User: My target is a VOC domain-containing protein, possibly just one domain of it: MTTSTHTTYVWPTLVYRDARSAIRFLVDAFGFAENAVYGEGDRVDHAELGWPKGGGIMLGSPSEDSVISDLPPGTGSVYLVVDDPDALHERAVAAGATIVRGLRDEDYGSRGFTCRDPEGVFWSFGTYTGG

My starting design is a 65-residue minibinder: MSRRTFEEMAREARELIEGGSEEEMRRIMRALIFILDTHPNAPPEDRERLEAAIRRLERRLRARR

Folding the sequences together gives this model.
Amino acid sequence: MTTSTHTTYVWPTLVYRDARSAIRFLVDAFGFAENAVYGEGDRVDHAELGWPKGGGIMLGSPSEDSVISDLPPGTGSVYLVVDDPDALHERAVAAGATIVRGLRDEDYGSRGFTCRDPEGVFWSFGTYTGG
Amino acid sequence: MSRRTFEEMAREARELIEGGSEEEMRRIMRALIFILDTHPNAPPEDRERLEAAIRRLERRLRARR
């Protein structure tokens, strides 16, 4: 059993036109855990997806009454650390992600790739931990 | 943001206070705080519902230490 003891201080927040489909894709393609989903019918008023190594993201349907209501759906770029970028790349392609930078070793000692989800958010995965 | 969602979140917070894990309580706390922070013009009744839930969660989480 693997558990994280570190506090997460940063939570990216994203907006999707079809947030329910986005949640399904992010779980299937990248392996996010569906921590919580609030909303009715096609709407997601708030969702939290956890990352296996720690941390996560929040997302929801467009909302006129939110102070971030001007954020265009499908906008964003998130970097995630993974142990096995090869397996994740295969999983992401199978789920329909659009690869924009292929799986490769970088000169600075990271292996990874970048793709887009169906609404166009950029997702970068690599072994580089930042330090 | 629908009134039903405000009610649902507050109801889940009450349920998690009664029988949820610390992790589950922290998750709902994050959601409540984020919604309040991003919806300052929500109806006062709805905002108070979440604020009360946060206070109860905070007391419960502190007591578990």

Where does it sit?

Advisor: Two binder helices and nearby loops cover target strands bearing Y38, H46, E48 and M58, along with target loops holding W11 and S63 to I68. All structures and binding changes here are computed predictions, not lab measurements. Each variant is compared with the parent sequence, the best design so far. Swapped residues belong to the binder, and their contact partners to the target.

User: R30 lies against W11 and M58 and salt-bridges E48, while T38 touches V67 and shares a backbone hydrogen bond with it. Does R30K/T38L improve binding?

Advisor: No, predicted binding is far worse, with no reliable placement. Lysine may fail to replace arginine's broad tip, or leucine may fit poorly.

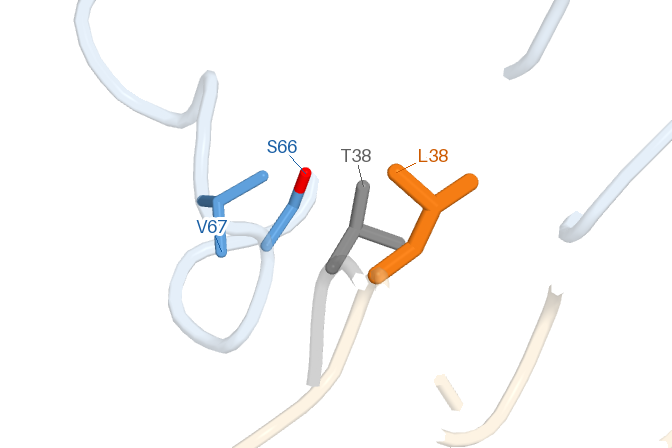
T38L beside target S66 and V67, with the old side chain gray, the new one orange and target residues blue. In every panel, a dashed line is a polar contact in that particular model; a bond that most other predictions lack is treated as absent in the text.

User: R4 salt-bridges E40, and I28 touches Y38. R4Y/I28F: good idea or bad?

Advisor: Bad idea; modelled binding drops. F28 still meets Y38, but Y4 only grazes E40, and binder T5 loses its hydrogen bond to target D45. New contacts elsewhere apparently cannot offset these losses.

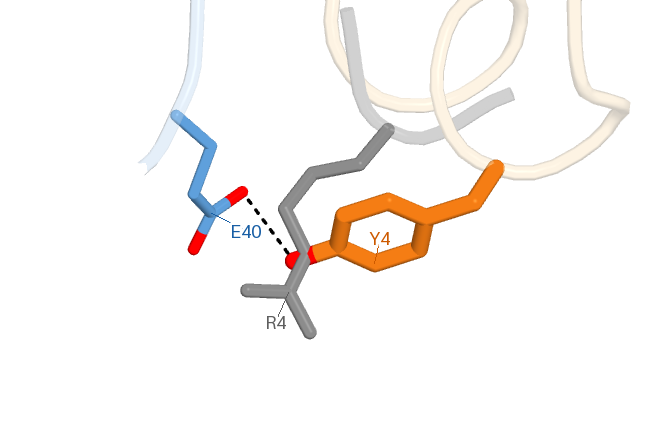
R4Y beside target E40.

User: E8 rests on Y38, and H39 on D65 and S66. In which direction does E8R/H39Y push binding?

Advisor: Nowhere much, by prediction. R8 hydrogen-bonds to the V37 backbone and Y39 to S63, so extra bonds need not bring a gain.

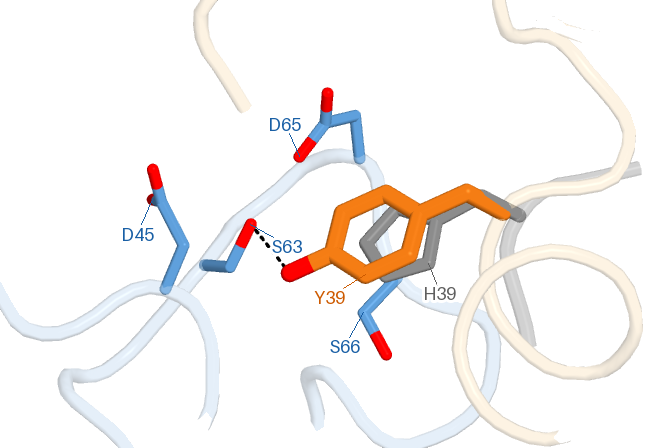
H39Y with target D45, S63, D65 and S66.

User: M9 touches Y38, and R27 touches N35. True or false: M9W/R27Y would favor binding.

Advisor: False; computed binding is about unchanged. W9 adds H46 and Y27 adds A36, but the binder shifts and its M1 loses contacts, perhaps cancelling any benefit.

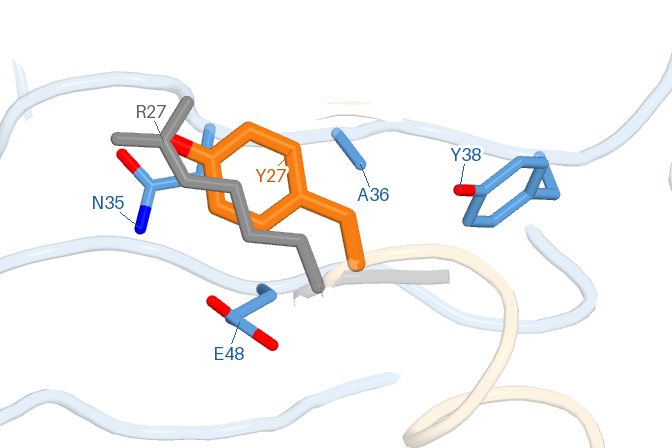
R27Y with target N35, A36, Y38 and E48.

User: R65, at the binder's tail, has no stable partner. Does R65Q reduce affinity?

Advisor: No, predicted affinity seems steady. Glutamine finds no lasting partner either.

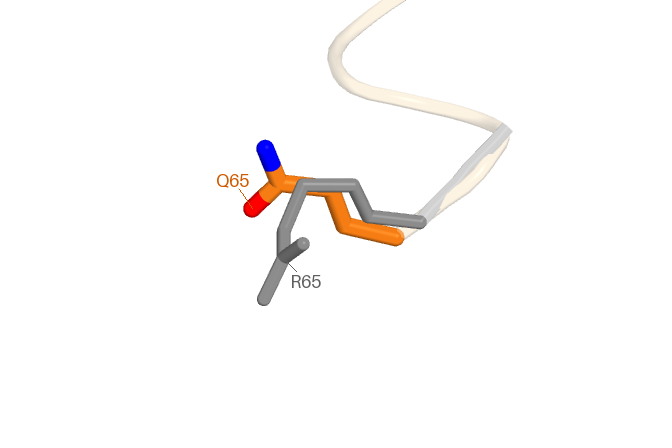
R65Q, with no target residue near enough to draw.

User: M1 touches D45 and makes a backbone hydrogen bond to D65; T38 sits against V67. Does M1R/T38I improve binding?

Advisor: No, it is predicted to make binding worse. I38 keeps both the packing and the backbone bond, while R1 loses its hold. That suggests the terminal swap is costly, though it isn't isolated.

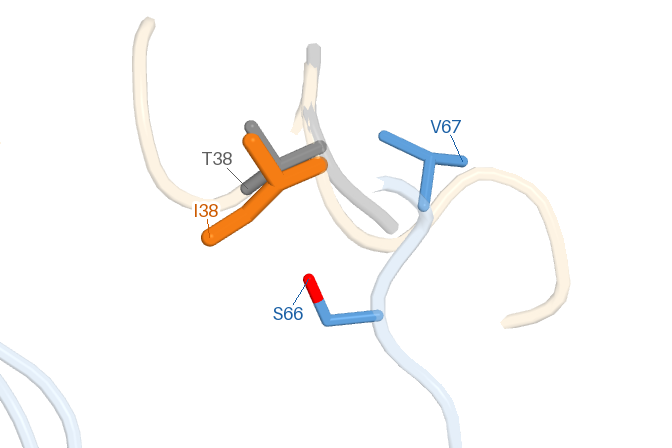
T38I beside target S66 and V67.

User: S2, in the opening loop, just brushes D45. Is S2D a good idea or a bad one?

Advisor: Neither, really; modelled binding holds steady. D2 gains a backbone hydrogen bond to D45, possibly offset by binder E8 approaching the similarly negative target E40.

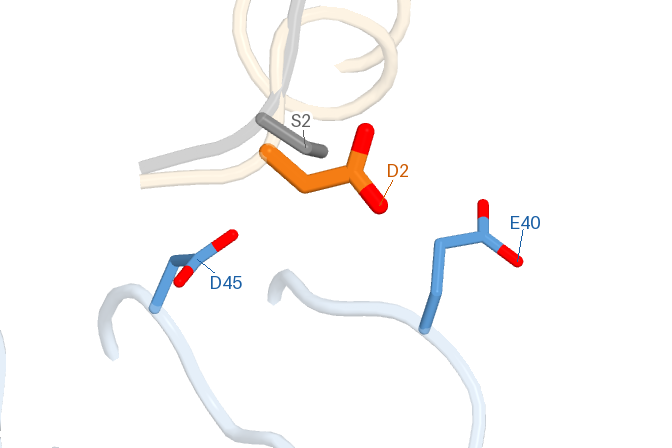
S2D with target E40 and D45.

User: R27 on helix 2 meets N35, and loop residue H39 meets D65 and S66. Which way does R27V/H39Y push binding?

Advisor: Upward, in the prediction, and this variant becomes the parent sequence. V27 retains N35, while Y39 keeps its neighbors and hydrogen-bonds to S63. Tyrosine's reach and valine's compactness may both help, but E8R/H39Y was neutral, so tyrosine alone can't take the credit.

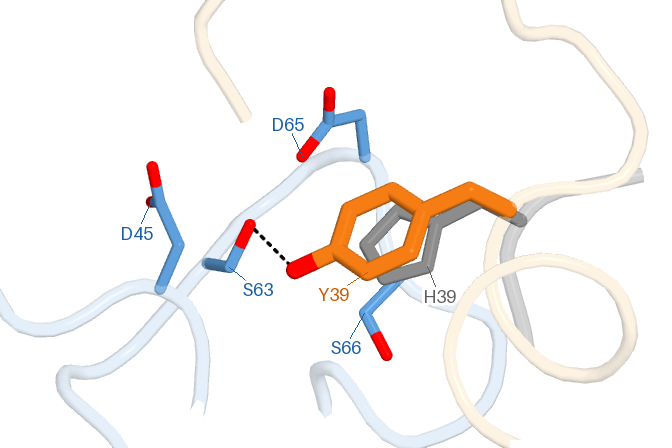
H39Y among target D45, S63, D65 and S66.

User: F34 on helix 2 nestles against T13, H46 and M58. True or false: F34M would favor binding.

Advisor: False; it is expected to disfavor binding strongly, and no convincing pose emerges. Flexible methionine probably cannot replace a flat, rigid ring on these strands.

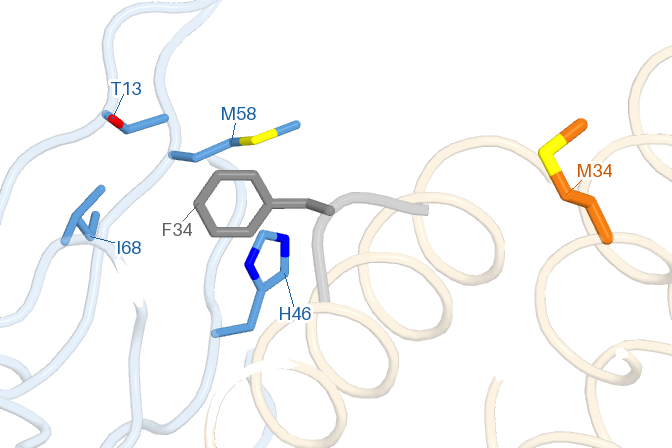
F34M overlaid on the parent's pose, with target T13, H46, M58 and I68.

User: On helix 2, E24 has no steady partner and D37 only skims V67. Does E24N/D37I reduce affinity?

Advisor: Yes, predicted affinity falls sharply, and the placement becomes uncertain. The original contacts don't explain this.

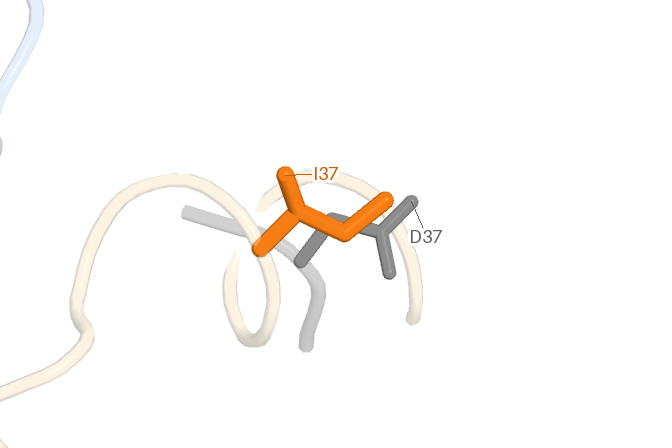
D37I, with no target residue within drawing range.

User: E12 on helix 1 touches Y38 and hydrogen-bonds to it. Does E12D improve binding?

Advisor: Yes, computed binding improves, and D12 joins the parent sequence. The contacts are the same; perhaps the shorter side chain makes that bond while giving up less freedom of movement.

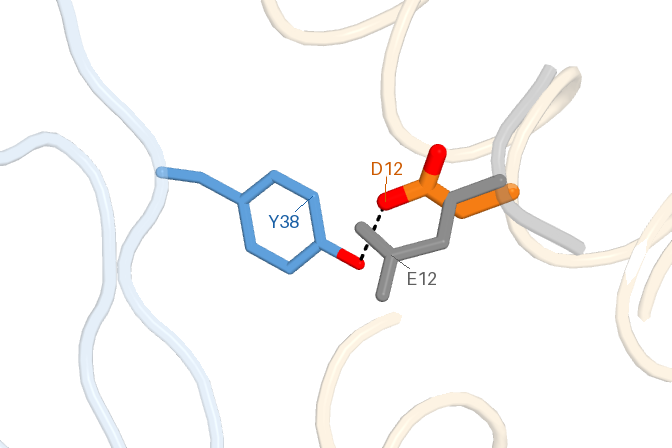
E12D beside target Y38.

User: Neither E15 on helix 1 nor R65 holds on to the target. E15R/R65Q: good idea or bad?

Advisor: Neither; expected binding stays level. Both replacements also lack stable contacts, which is probably why.

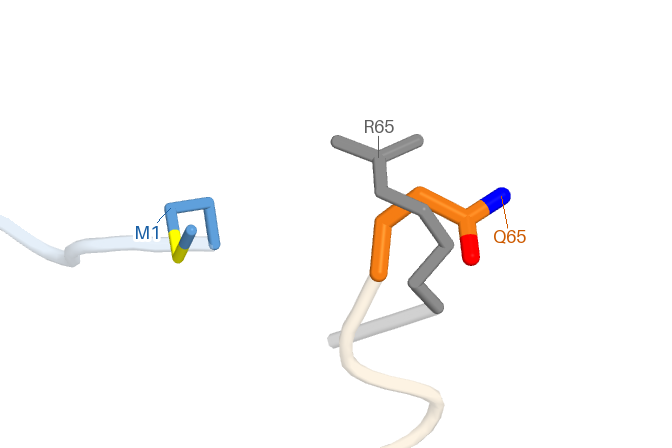
R65Q with the target's M1.

User: R4 pairs with E40, and R30 pairs with E48 while lying against W11 and M58. Where does R4E/R30S push binding?

Advisor: Steeply downward, as modelled. E4 puts a negative charge beside E40, and S30 hydrogen-bonds to E48 but no longer reaches W11 or M58. Repulsion, lost salt bridges and lost packing could all contribute.

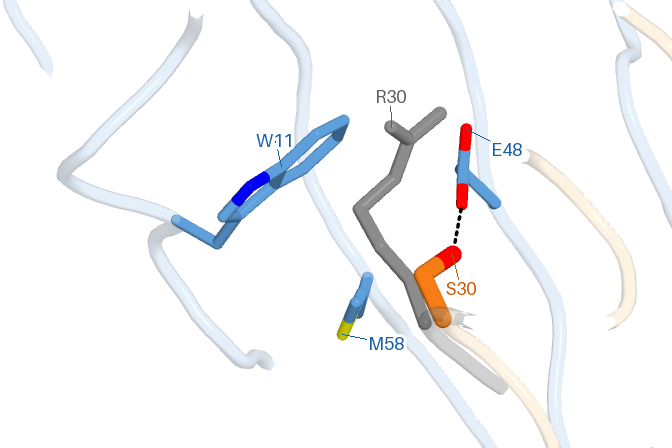
R30S with target W11, E48 and M58.

User: F34 covers T13, H46 and M58, and T38 adjoins V67. True or false: F34S/T38F would favor binding.

Advisor: False; predicted binding is far weaker, without a dependable pose. Serine likely leaves a gap over the strands, while phenylalanine may crowd the target loop.

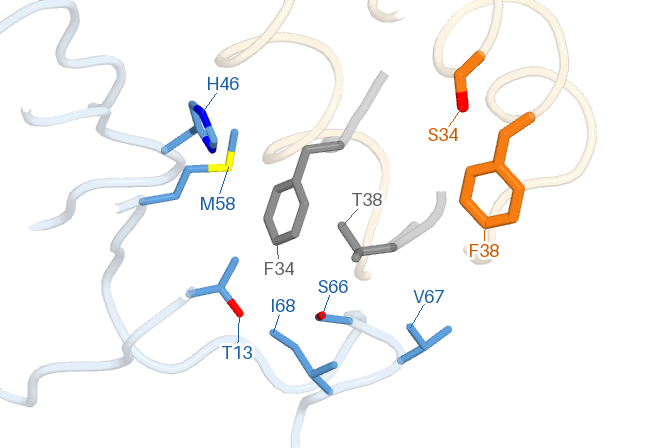
F34S/T38F overlaid on the parent's pose, with target T13, H46, M58, S66, V67 and I68.

User: E8 leans on Y38, and D37 grazes V67. Does E8R/D37A reduce affinity?

Advisor: No, computed affinity seems steady, and both contacts persist. Binder position 37 apparently doesn't require its charge, so losing that alone is unlikely to explain E24N/D37I.

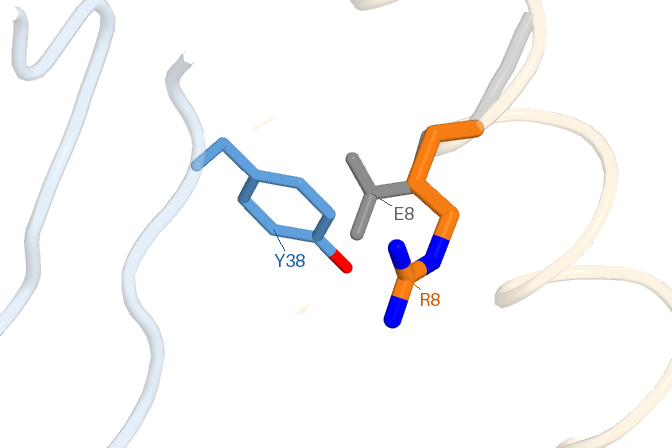
E8R beside target Y38.

User: M9 contacts Y38, and V27 now touches N35 and E48. Does M9F/V27H improve binding?

Advisor: No, modelled binding gets much worse. F9 adds H46, and H27 meets W11 and hydrogen-bonds to E48. However, binder I28 leaves target Y38, and binder Y39 loses its bond to target S63, suggesting that the new rings disturb the wider fit.

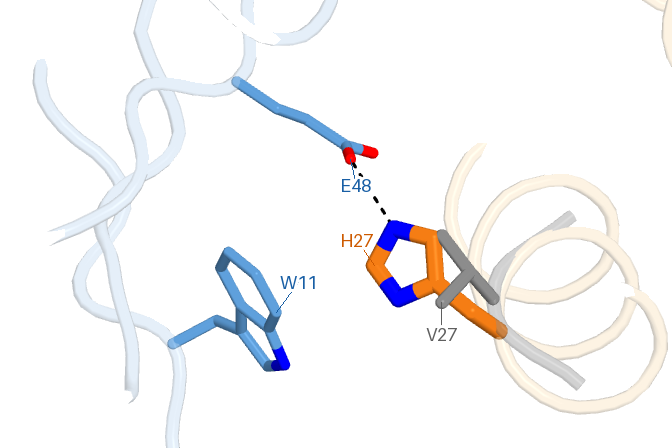
V27H with target W11 and E48, the old binder overlaid on the new pose.

User: T38 has its packing and backbone bond with V67. Is T38L alone a good idea or a bad one?

Advisor: A bad one; predicted binding plunges, leaving no trustworthy pose. Threonine and isoleucine both branch next to the backbone and both keep the V67 contacts, so leucine's branching farther out may be the problem. This swap could also suffice to explain R30K/T38L.

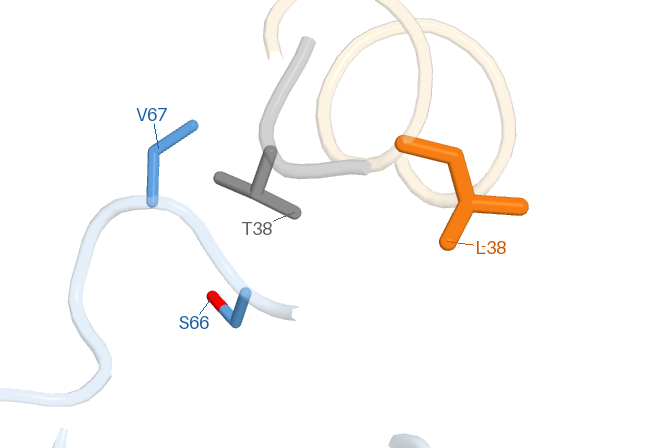
T38L overlaid on the parent's pose, with target S66 and V67.

User: R30 engages W11, M58 and E48, while Y39 touches S63, D65 and S66 and hydrogen-bonds to S63. In which direction does R30L/Y39F push binding?

Advisor: Far downward, by prediction, with no settled placement. Leucine cannot form a salt bridge and phenylalanine lacks tyrosine's hydroxyl; either loss might matter.

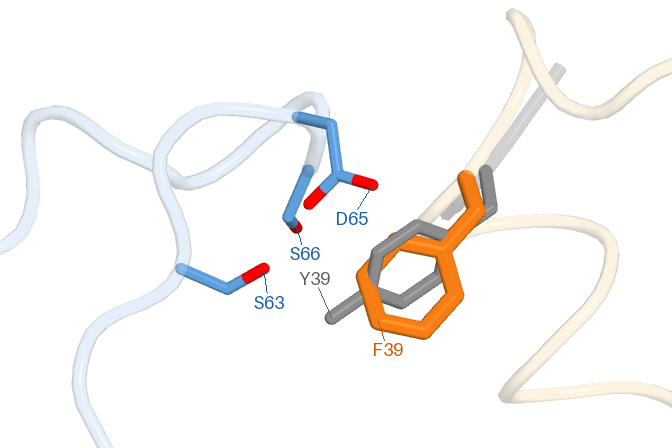
Y39F overlaid on the parent's pose, with target S63, D65 and S66.

User: Which design comes out best overall?

Advisor: The one carrying E12D/R27V/H39Y, with a confidently modelled interface and far better predicted binding than the start: MSRRTFEEMARDARELIEGGSEEEMRVIMRALIFILDTYPNAPPEDRERLEAAIRRLERRLRARR

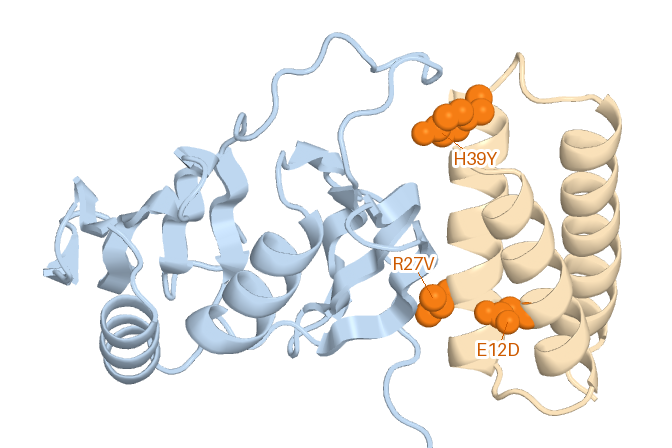
The final complex, with the target pale blue, the binder pale orange and the changed side chains as orange spheres.

User: What does this target want from a binder?

Advisor: On binder helix 2, the predictions favor aromatic F34 over target T13, H46 and M58, and long, positive R30 spanning target W11, M58 and E48. Small T38 fits against target V67. Compact V27 by target N35 and Y39 bonding to target S63 are favored as a pair.

Target Y38 is surrounded by the binder's hydrophobic M9 and I28 and by D12, where the shorter acid is preferred. Near the binder's start, the favored design keeps M1 and T5 against target D45, and positive R4 opposite target E40. Binder positions 2, 8, 15 and 65 tolerate the swaps tried.

The predictions argue most directly against F34M and T38L. From paired swaps, they also discourage replacing binder M1, R4 or R30, and making E24N/D37I or M9F/V27H. Overall, they favor preserving the existing fit over adding bulk to gain contacts.